Edits to an antibody Fv designed against a Ligilactobacillus helix-turn-helix protein

The target was a helix-turn-helix type 11 domain-containing protein from Ligilactobacillus.

Target sequence: MFDFNAKPNKQEKAIIAYLKSKHKKSGLWYSTTVEKIAKDFNTNIETIEKVLRSIKDKLLFDIRLSNNGKVKSYCTIGLFK

Starting Fv, numbered sequentially along each chain: VH: EVQLQQFGAELVKPGASVKISCKASGYTSTNYGMDWVKQSHGKSLEWIGDINLNTGFTVYNQKFKGKATLTVDKSSSTAYMELRSLTSEDTAIYYCAREEDGTYEHWGQGTSVTVSS VL: DIVMTQSPSSLSVSAGEKVTMSCKSSQSAFDELIGEYGLAWYQQKPGQPPKLLISGASNLQSGVPDRFTGSGSGTDFTLTISSVQAEDLAVYYCQNSVKVTVTFGAGTKLELK

The two are predicted to dock like this:
Amino acid sequence: MFDFNAKPNKQEKAIIAYLKSKHKKSGLWYSTTVEKIAKDFNTNIETIEKVLRSIKDKLLFDIRLSNNGKVKSYCTIGLFK
Amino acid sequence: EVQLQQFGAELVKPGASVKISCKASGYTSTNYGMDWVKQSHGKSLEWIGDINLNTGFTVYNQKFKGKATLTVDKSSSTAYMELRSLTSEDTAIYYCAREEDGTYEHWGQGTSVTVSS
Amino acid sequence: DIVMTQSPSSLSVSAGEKVTMSCKSSQSAFDELIGEYGLAWYQQKPGQPPKLLISGASNLQSGVPDRFTGSGSGTDFTLTISSVQAEDLAVYYCQNSVKVTVTFGAGTKLELK
């Protein structure tokens, strides 16, 4: 179920900030894995998958998730300054 | 009604650790963060971090990484904060507060931690 | 991290007077994820935890007297008490939650003459 009006929680904000920081180096697209994010946050894969799914369902950040644990994000905000 | 219960005082020695608790009750929803905030005497409030009560996922202020460890016991709705390697600079009141949409409407009464010299 | 600067550090006024205090953030307090300002005001009386007064820069919390008004935009915010009461003796803090790290101002202490 999409939750268009839900506000981000702290974990969602932290992962969005993480992705934005990666886009400063990678440009419009960033590719990673759920496993890499889980390692960087010192937490388990299931927890990261749930947070990423929630970010996508709330339309907070453009994230593409695959069933093999690949993550691709897209961000234009702030990249051209 | 949401209530956050903290115990009032801890007297500890330098170099030791302390673990303080925050028991949550009266919830109508379970998907809130529990935040910890330090207040030294005569000083402002410093945010320590947030823990999700359902998942145990933590987000720390970089300043407090290595000093504070946040955990949760989901079955008892109790959040914990452990402060390690205590020094006089850790003497403060430590609040737990429920985070909702970036603000804190519900606060514990605070735990006073005193690190004796 | 966003630095929150409050002024003045203290105020001494008579009951019934209008009080204005300032909070400036080092970066915009507008939270693009929610489309609102991530700016809040708290009142802290001696021996008590902070009490939330204002969220979203201007949204008065339920149960807070309407003599309290939050205003401002961008980086500049104001808390106004239209007619100070004896019960308003406290320290007032602004708080920013736009970034992941939450930051508070140093506070403005309100005293009655």
């Amino acid at each position: 179920m999409f939750d268009f009006n839900a506000k981000p929680n702290k974990q969602e904000k932290a992962i969005i900030a993480y992705l934005k920081s990666k886009h400063k180096k990678s440009g419009l697209w960033y590719s990673t894995t759920v496993e890499k994010i889980a390692k960087d946050f010192n937490t388990n894969i299931e927890t990261i998958e749930k947070v990423l799914r929630s970010i996508k369902d709330k339309l907070l950040f453009d994230i593409r998730l695959s069933n093999n644990g690949k993550v691709k994000s897209y961000c234009t905000i702030g990249l051209f300054k | 009604e949401v209530q956050l219960q903290q115990f009032g005082a801890e007297l500890v020695k330098p170099g030791a650790s302390v673990k303080i608790s925050c028991k949550a009750s009266g919830y109508t929803s379970t998907n809130y963060g529990m935040d910890w905030v330090k207040q030294s005497h005569g000083k402002s409030l410093e945010w320590i971090g947030d823990i999700n009560l359902n998942t145990g996922f933590t987000v720390y202020n970089q300043k407090f990484k290595g000093k504070a460890t946040l955990t949760v016991d989901k079955s008892s709705s109790t959040a914990y904060m452990e402060l390690r390697s205590l020094t006089s600079e850790d003497t403060a009141i430590y609040y737990c507060a429920r985070e909702e949409d970036g603000t804190y409407e519900h606060w514990g009464q605070g735990t006073s931690v005193t690190v004796s010299s | 991290d966003i630095v929150m600067t409050q002024s003045p550090s203290s105020l001494s006024v008579s009951a019934g007077e209008k009080v204005t205090m300032s909070c400036k953030s080092s970066q915009s307090a507008f939270d693009e994820l929610i489309g609102e300002y991530g700016l809040a005001w708290y009142q802290q009386k001696p021996g008590q935890p902070p009490k939330l007064l204002i969220s979203g820069a201007s949204n008065l919390q339920s149960g807070v007297p309407d003599r309290f008004t939050g205003s401002g935009s961008g980086t500049d915010f104001t808390l106004t008490i239209s007619s100070v009461q004896a019960e308003d003796l406290a320290v007032y803090y602004c708080q920013n939650s736009v970034k992941v790290t939450v930051t508070f101002g140093a506070g403005t202490k309100l005293e009655l003459k």

Nothing here was measured; all structures and outcomes are computed predictions.

The first variant, with aspartate in place of heavy-chain Phe57 in CDR-H2, was predicted to bind far worse than the starting design. The ring had rested against target Gln11, Ile15, Phe41 and Thr47, whereas the variant could not be placed reliably. This largely nonpolar patch probably suited a small, charged side chain poorly.

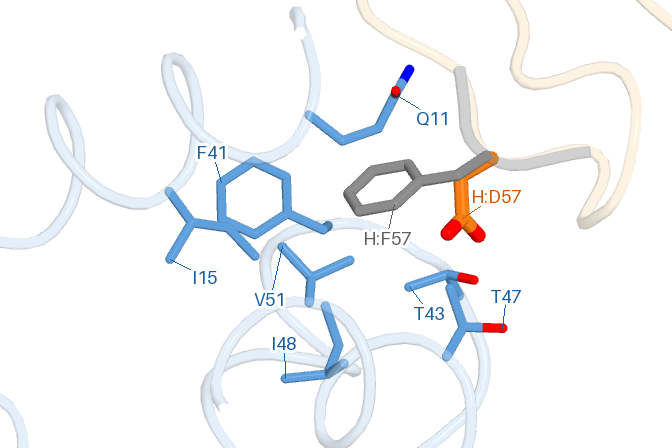
Aspartate (orange) in place of heavy-chain Phe57 (gray), laid onto the earlier pose, with target Gln11, Ile15, Phe41 and Thr47 among the residues in blue. Only one of the repeated predictions is pictured each time, with dashes for its possible hydrogen bonds; a bond that most other predictions lack is treated as absent in the text.

Leucines in place of heavy-chain Met34 (CDR-H1) and light-chain Ala29 (CDR-L1) left predicted binding essentially unchanged. Neither position held a steady target contact before or after. Although light-chain Val98 gained a backbone hydrogen bond to target Lys13, the starting design remained the running best.

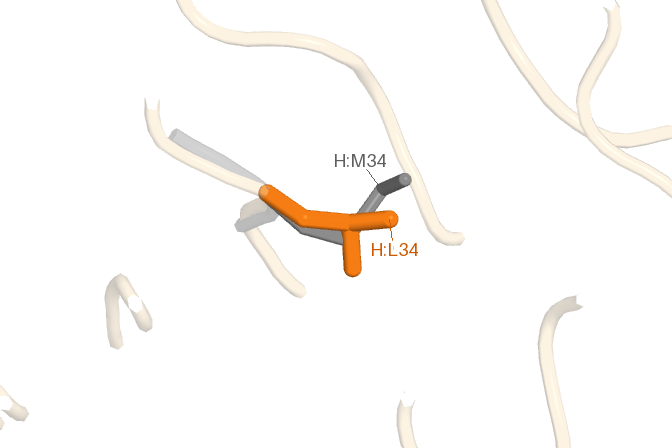
Leucine in place of heavy-chain Met34, with no target residue near enough to draw.

With valine in place of light-chain Ile34 (CDR-L1) and alanine in place of light-chain Val98 (CDR-L3), the next variant outperformed the running best in silico and replaced it. Val34 kept the packing against target Lys7 and Pro8, while Ala98 gave up a marginal contact with target Lys13. These contacts did not explain the gain, and neither edit was tested alone.

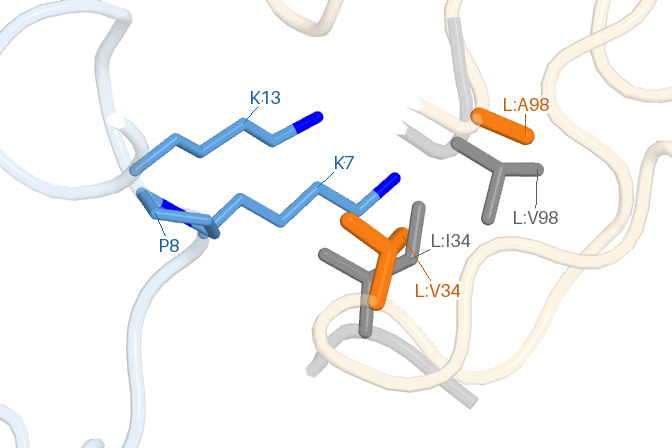
Valine and alanine in place of light-chain Ile34 and Val98, with target Lys7, Pro8 and Lys13.

Isoleucine in place of light-chain Asp31 (CDR-L1) made a much poorer predicted binder. The aspartate had formed a salt bridge with target Lys13, which a hydrocarbon side chain cannot do, and no dependable pose emerged without it.

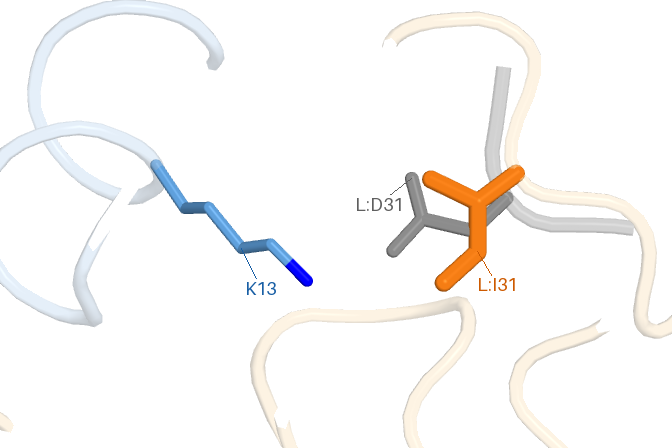
Isoleucine in place of light-chain Asp31, overlaid on the earlier pose, with target Lys13.

Glycine in place of heavy-chain Asp50 (CDR-H2) was inferior by the score. Packing against target Lys10 and a hydrogen bond to target Gln11 dwindled to a faint contact with Gln11. Heavy-chain Asn52 and Glu99 now lay against Gln11 and Lys10, respectively, but apparently did not compensate.

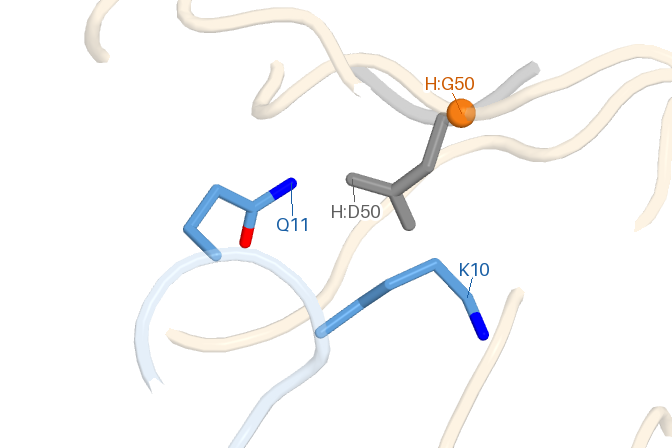
Glycine in place of heavy-chain Asp50, with target Lys10 and Gln11.

A variant with glutamine in place of heavy-chain Phe57 underperformed in silico. In the running best, the phenylalanine made a backbone hydrogen bond to target Gln11 and nestled among target Gln11, Ile15, Phe41, Thr47, Ile48 and Val51. Glutamine left the pose uncertain, suggesting that a flexible, polar side chain was a poor substitute even when uncharged.

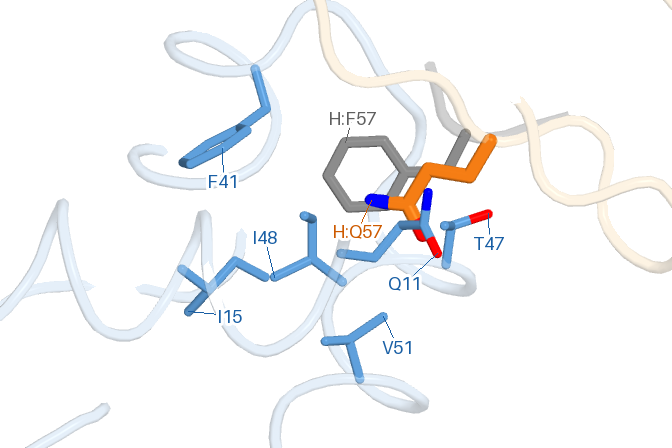
Glutamine in place of heavy-chain Phe57, with target Gln11, Ile15, Phe41, Thr47, Ile48 and Val51.

Tryptophan in place of heavy-chain Phe57, combined with tyrosine in place of light-chain Val102 (CDR-L3), was predicted to bind far worse. Phe57 had covered the nonpolar patch and Val102 had grazed target Lys10; the variant had no reliable pose. Either larger side chain might have crowded the interface.

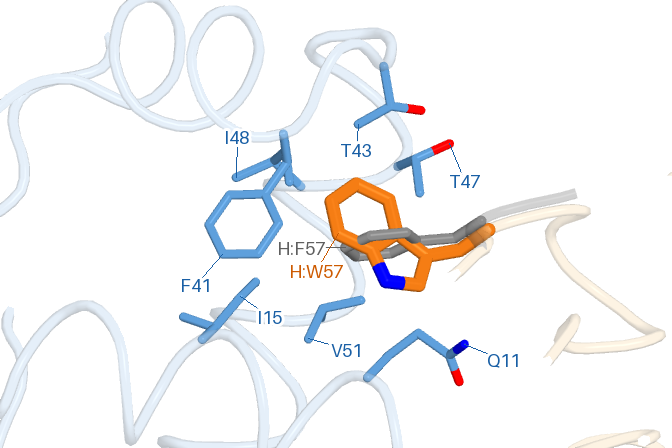
Tryptophan in place of heavy-chain Phe57, with target residues including Ile15, Phe41, Ile48 and Val51.

Arginine in place of heavy-chain Glu99 (CDR-H3), with isoleucine in place of light-chain Val34, was greatly inferior by the score. Glu99 had lacked a steady contact, Val34 had lain against target Lys7 and Pro8, and the variant's placement was uncertain. Because the starting design had tolerated the isoleucine, the likelier cause was arginine's positive charge near a lysine-rich surface, although it was not tested alone.

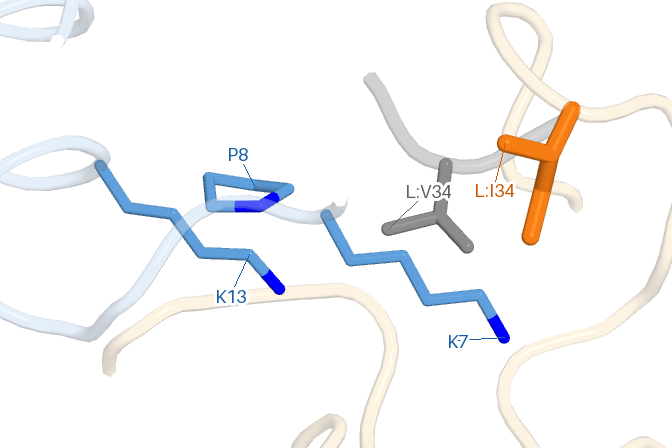
Isoleucine in place of light-chain Val34, overlaid on the earlier pose, with target Lys7, Pro8 and Lys13.

Aspartate in place of heavy-chain Glu99 gave a better predicted binder, which became the running best. Where glutamate had made no steady contact, the shorter acid just reached target Lys10. It may have positioned its negative charge more favorably, though so slight a contact was thin evidence.

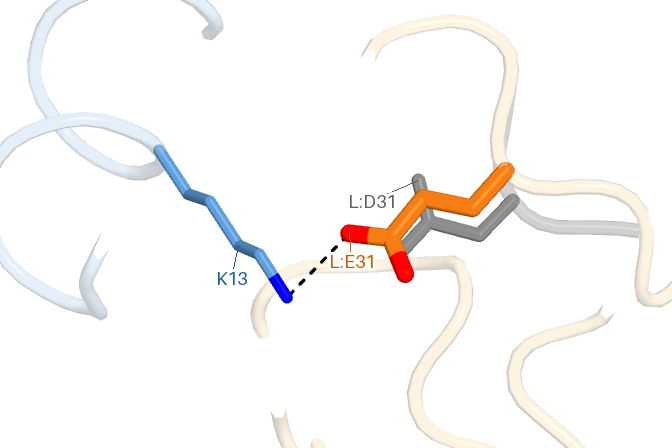

Aspartate in place of heavy-chain Glu99, with target Lys10.Just before that edit, a variant had put valine in place of heavy-chain Asn31 (CDR-H1) and glutamate in place of light-chain Asp31; it underperformed the running best of that time in silico and was dropped. Valine lost faint contacts with target Asn9 and Lys58, glutamate kept the salt bridge to target Lys13, and heavy-chain Asp101 gained one to target Lys7. The contacts did not explain the decline.



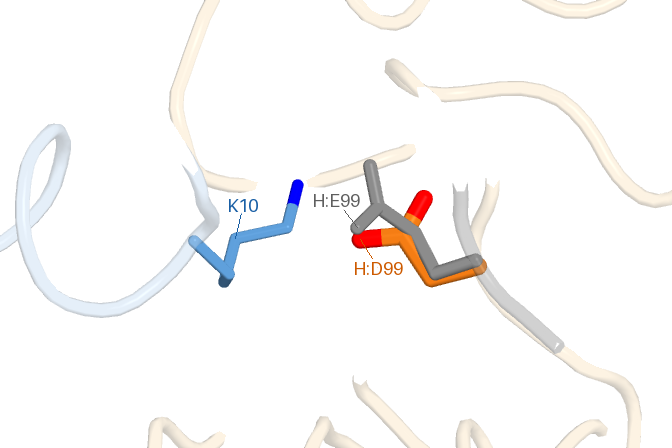
Aspartate in place of heavy-chain Glu99, with target Lys10, is shown here, whereas the preceding close-up, contrary to its caption, shows glutamate in place of light-chain Asp31, with target Lys13.

Asparagine in place of heavy-chain Gly33 (CDR-H1), added to the running best with heavy-chain Asp99, was predicted to bind better and was kept. Glycine had made no steady contact, whereas asparagine formed a hydrogen bond to target Gln11, a plausible source of the gain.

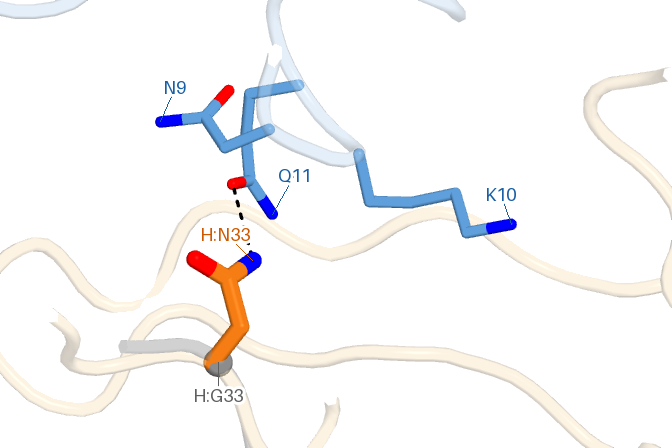
Asparagine in place of heavy-chain Gly33, with target Asn9, Lys10 and Gln11.

Asparagine in place of heavy-chain Tyr32 (CDR-H1) and proline in place of heavy-chain Ile51 (CDR-H2) were together superior by the score, and both were carried forward. Position 32 still had no steady contact, and position 51 still only grazed target Gln11. Elsewhere in the heavy chain, Asp50 gained a backbone hydrogen bond to target Gln11, Phe57 reached target Thr43, and Asp101 formed a salt bridge with target Lys7, suggesting an indirect effect on loop shape.

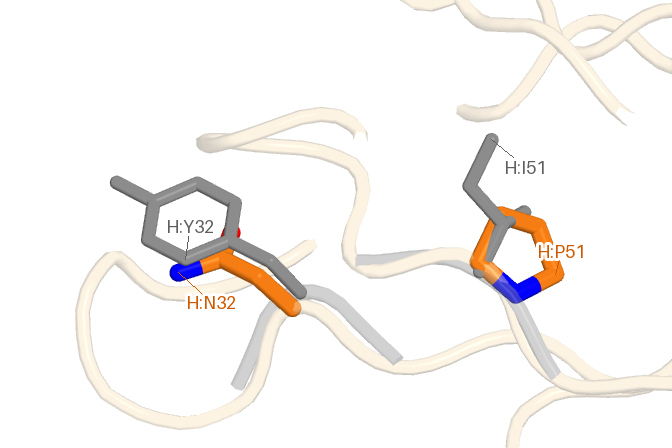
Asparagine and proline in place of heavy-chain Tyr32 and Ile51, with no target residue near enough to draw.

Isoleucine in place of heavy-chain Phe57, with lysine in place of light-chain Val100 (CDR-L3), underperformed severely in silico. Phe57 had covered the nonpolar patch, while Val100 had lain against target Lys13 and Ala14 and made a backbone hydrogen bond to target Lys10. No trustworthy pose remained, perhaps through loss of the ring, repulsion between lysines, or both.

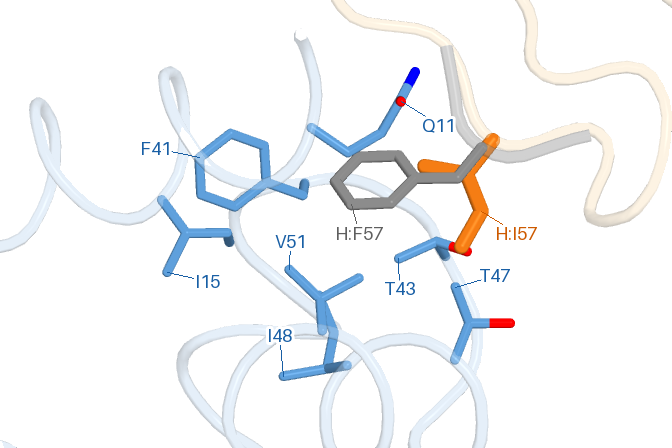
Isoleucine in place of heavy-chain Phe57, overlaid on the earlier pose, with target residues including Gln11, Ile15 and Phe41.

Tyrosine in place of light-chain Leu33 (CDR-L1) and threonine in place of light-chain Val100 produced a far poorer predicted binder. Tyrosine kept the packing against target Pro8 and Ile16, reached target Leu60 and hydrogen-bonded to target Lys20, which also formed a salt bridge with light-chain Glu32. Threonine, however, retained only the contact with target Lys13. Packing was also lost between heavy-chain Asp101 and target Lys7, and between light-chain Val34 and target Pro8. The losses apparently outweighed the additions.

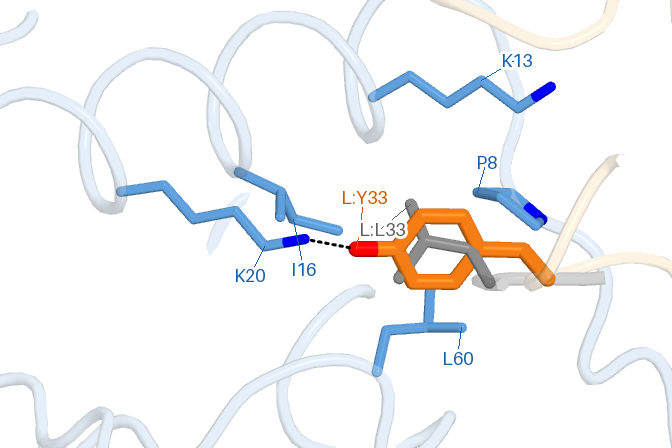
Tyrosine in place of light-chain Leu33, with target Pro8, Lys13, Ile16, Lys20 and Leu60.

Glycine in place of heavy-chain Asp50, tried again on the updated running best, was predicted to bind far worse. Packing against target Lys10 and the backbone hydrogen bond to target Gln11 faded to marginal contacts. Heavy-chain Asp35 and Asp99 gained salt bridges to Lys10, but heavy-chain Asp101 lost its bridge to target Lys7 and light-chain Val100 its hydrogen bond to Lys10. Asp50 thus seemed to help organize the wider interface.

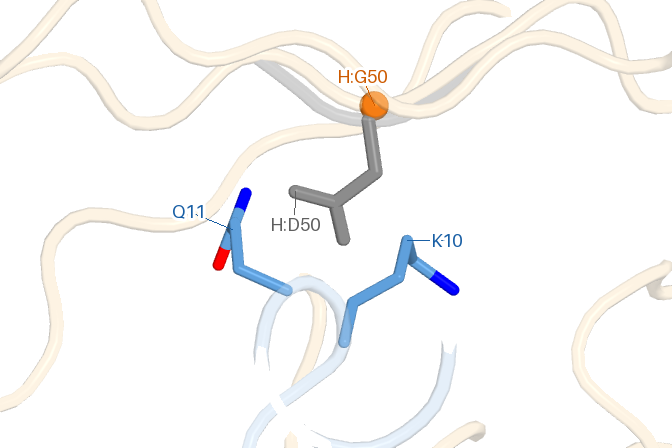
Glycine in place of heavy-chain Asp50, with target Lys10 and Gln11.

Phenylalanine in place of heavy-chain Pro51, with threonine in place of light-chain Val100, was far inferior by the score. Position 51 still grazed target Gln11, while threonine again lost the contacts with target Lys10 and Ala14. Heavy-chain Phe57 slipped from target Thr43, although heavy-chain Asp35 and Asp99 gained salt bridges to Lys10. The recurring losses suggested that threonine's hydroxyl suited this spot less well than valine's methyl group, but that edit was never isolated.

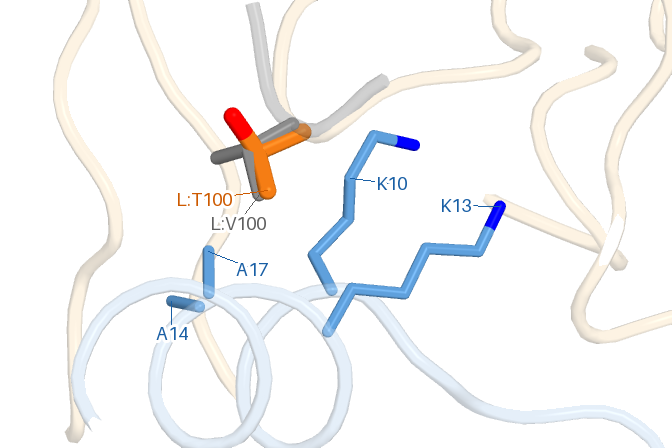
Threonine in place of light-chain Val100, with target Lys10, Lys13, Ala14 and Ala17.

Aspartate in place of heavy-chain Asn52 (CDR-H2) roughly matched the running best in silico and was not adopted. Asparagine had brushed target Asn9 and Gln11, and aspartate brushed only Gln11, consistent with a peripheral position.

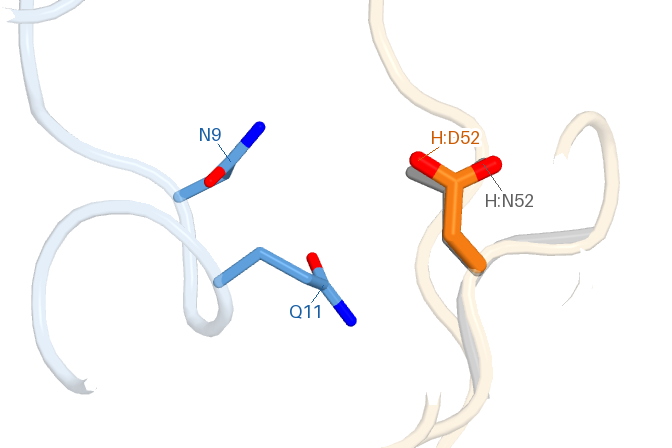
Aspartate in place of heavy-chain Asn52, with target Asn9 and Gln11.

The overall best design carried heavy-chain Asn32, Asn33, Pro51 and Asp99 and light-chain Val34 and Ala98. It was predicted to bind far better than the starting design, with a confidently modelled interface.

Final sequence: VH: EVQLQQFGAELVKPGASVKISCKASGYTSTNNNMDWVKQSHGKSLEWIGDPNLNTGFTVYNQKFKGKATLTVDKSSSTAYMELRSLTSEDTAIYYCARDEDGTYEHWGQGTSVTVSS VL: DIVMTQSPSSLSVSAGEKVTMSCKSSQSAFDELVGEYGLAWYQQKPGQPPKLLISGASNLQSGVPDRFTGSGSGTDFTLTISSVQAEDLAVYYCQNSAKVTVTFGAGTKLELK

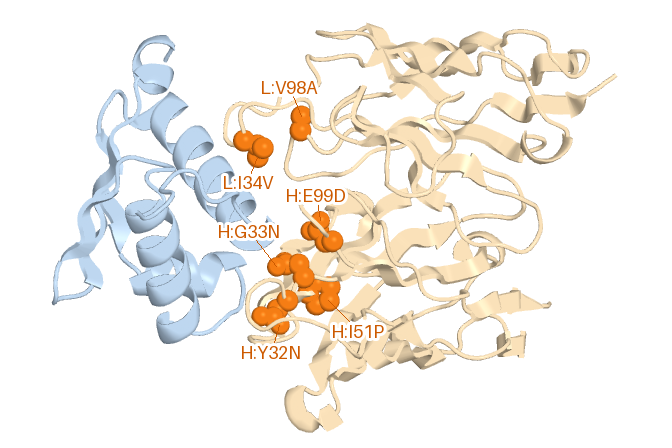
The final complex, with the target pale blue, the binder pale orange and side chains that differ from the start as orange spheres.

Overall, the predictions favored phenylalanine at heavy-chain position 57, against the target patch around Ile15, Phe41, Ile48 and Val51. They also favored acids facing the target's lysines: light-chain Asp31 at Lys13, light-chain Glu36 and heavy-chain Asp101 at Lys7, and heavy-chain Asp50 and Asp99 near Lys10. Heavy-chain Asn33 and Asp50 supplied hydrogen bonds to target Gln11. Aliphatic side chains provided further packing, with light-chain Leu33 and Val34 around target Pro8, and light-chain Val100 and heavy-chain Val59 against target Ala14. The predictions disfavored polar replacements for heavy-chain Phe57, glycine at heavy-chain position 50 and a nonpolar residue at light-chain position 31. On the weaker evidence of paired edits, they also disfavored tryptophan or isoleucine at heavy-chain position 57, threonine at light-chain position 100, and new positive charges near the target's lysines.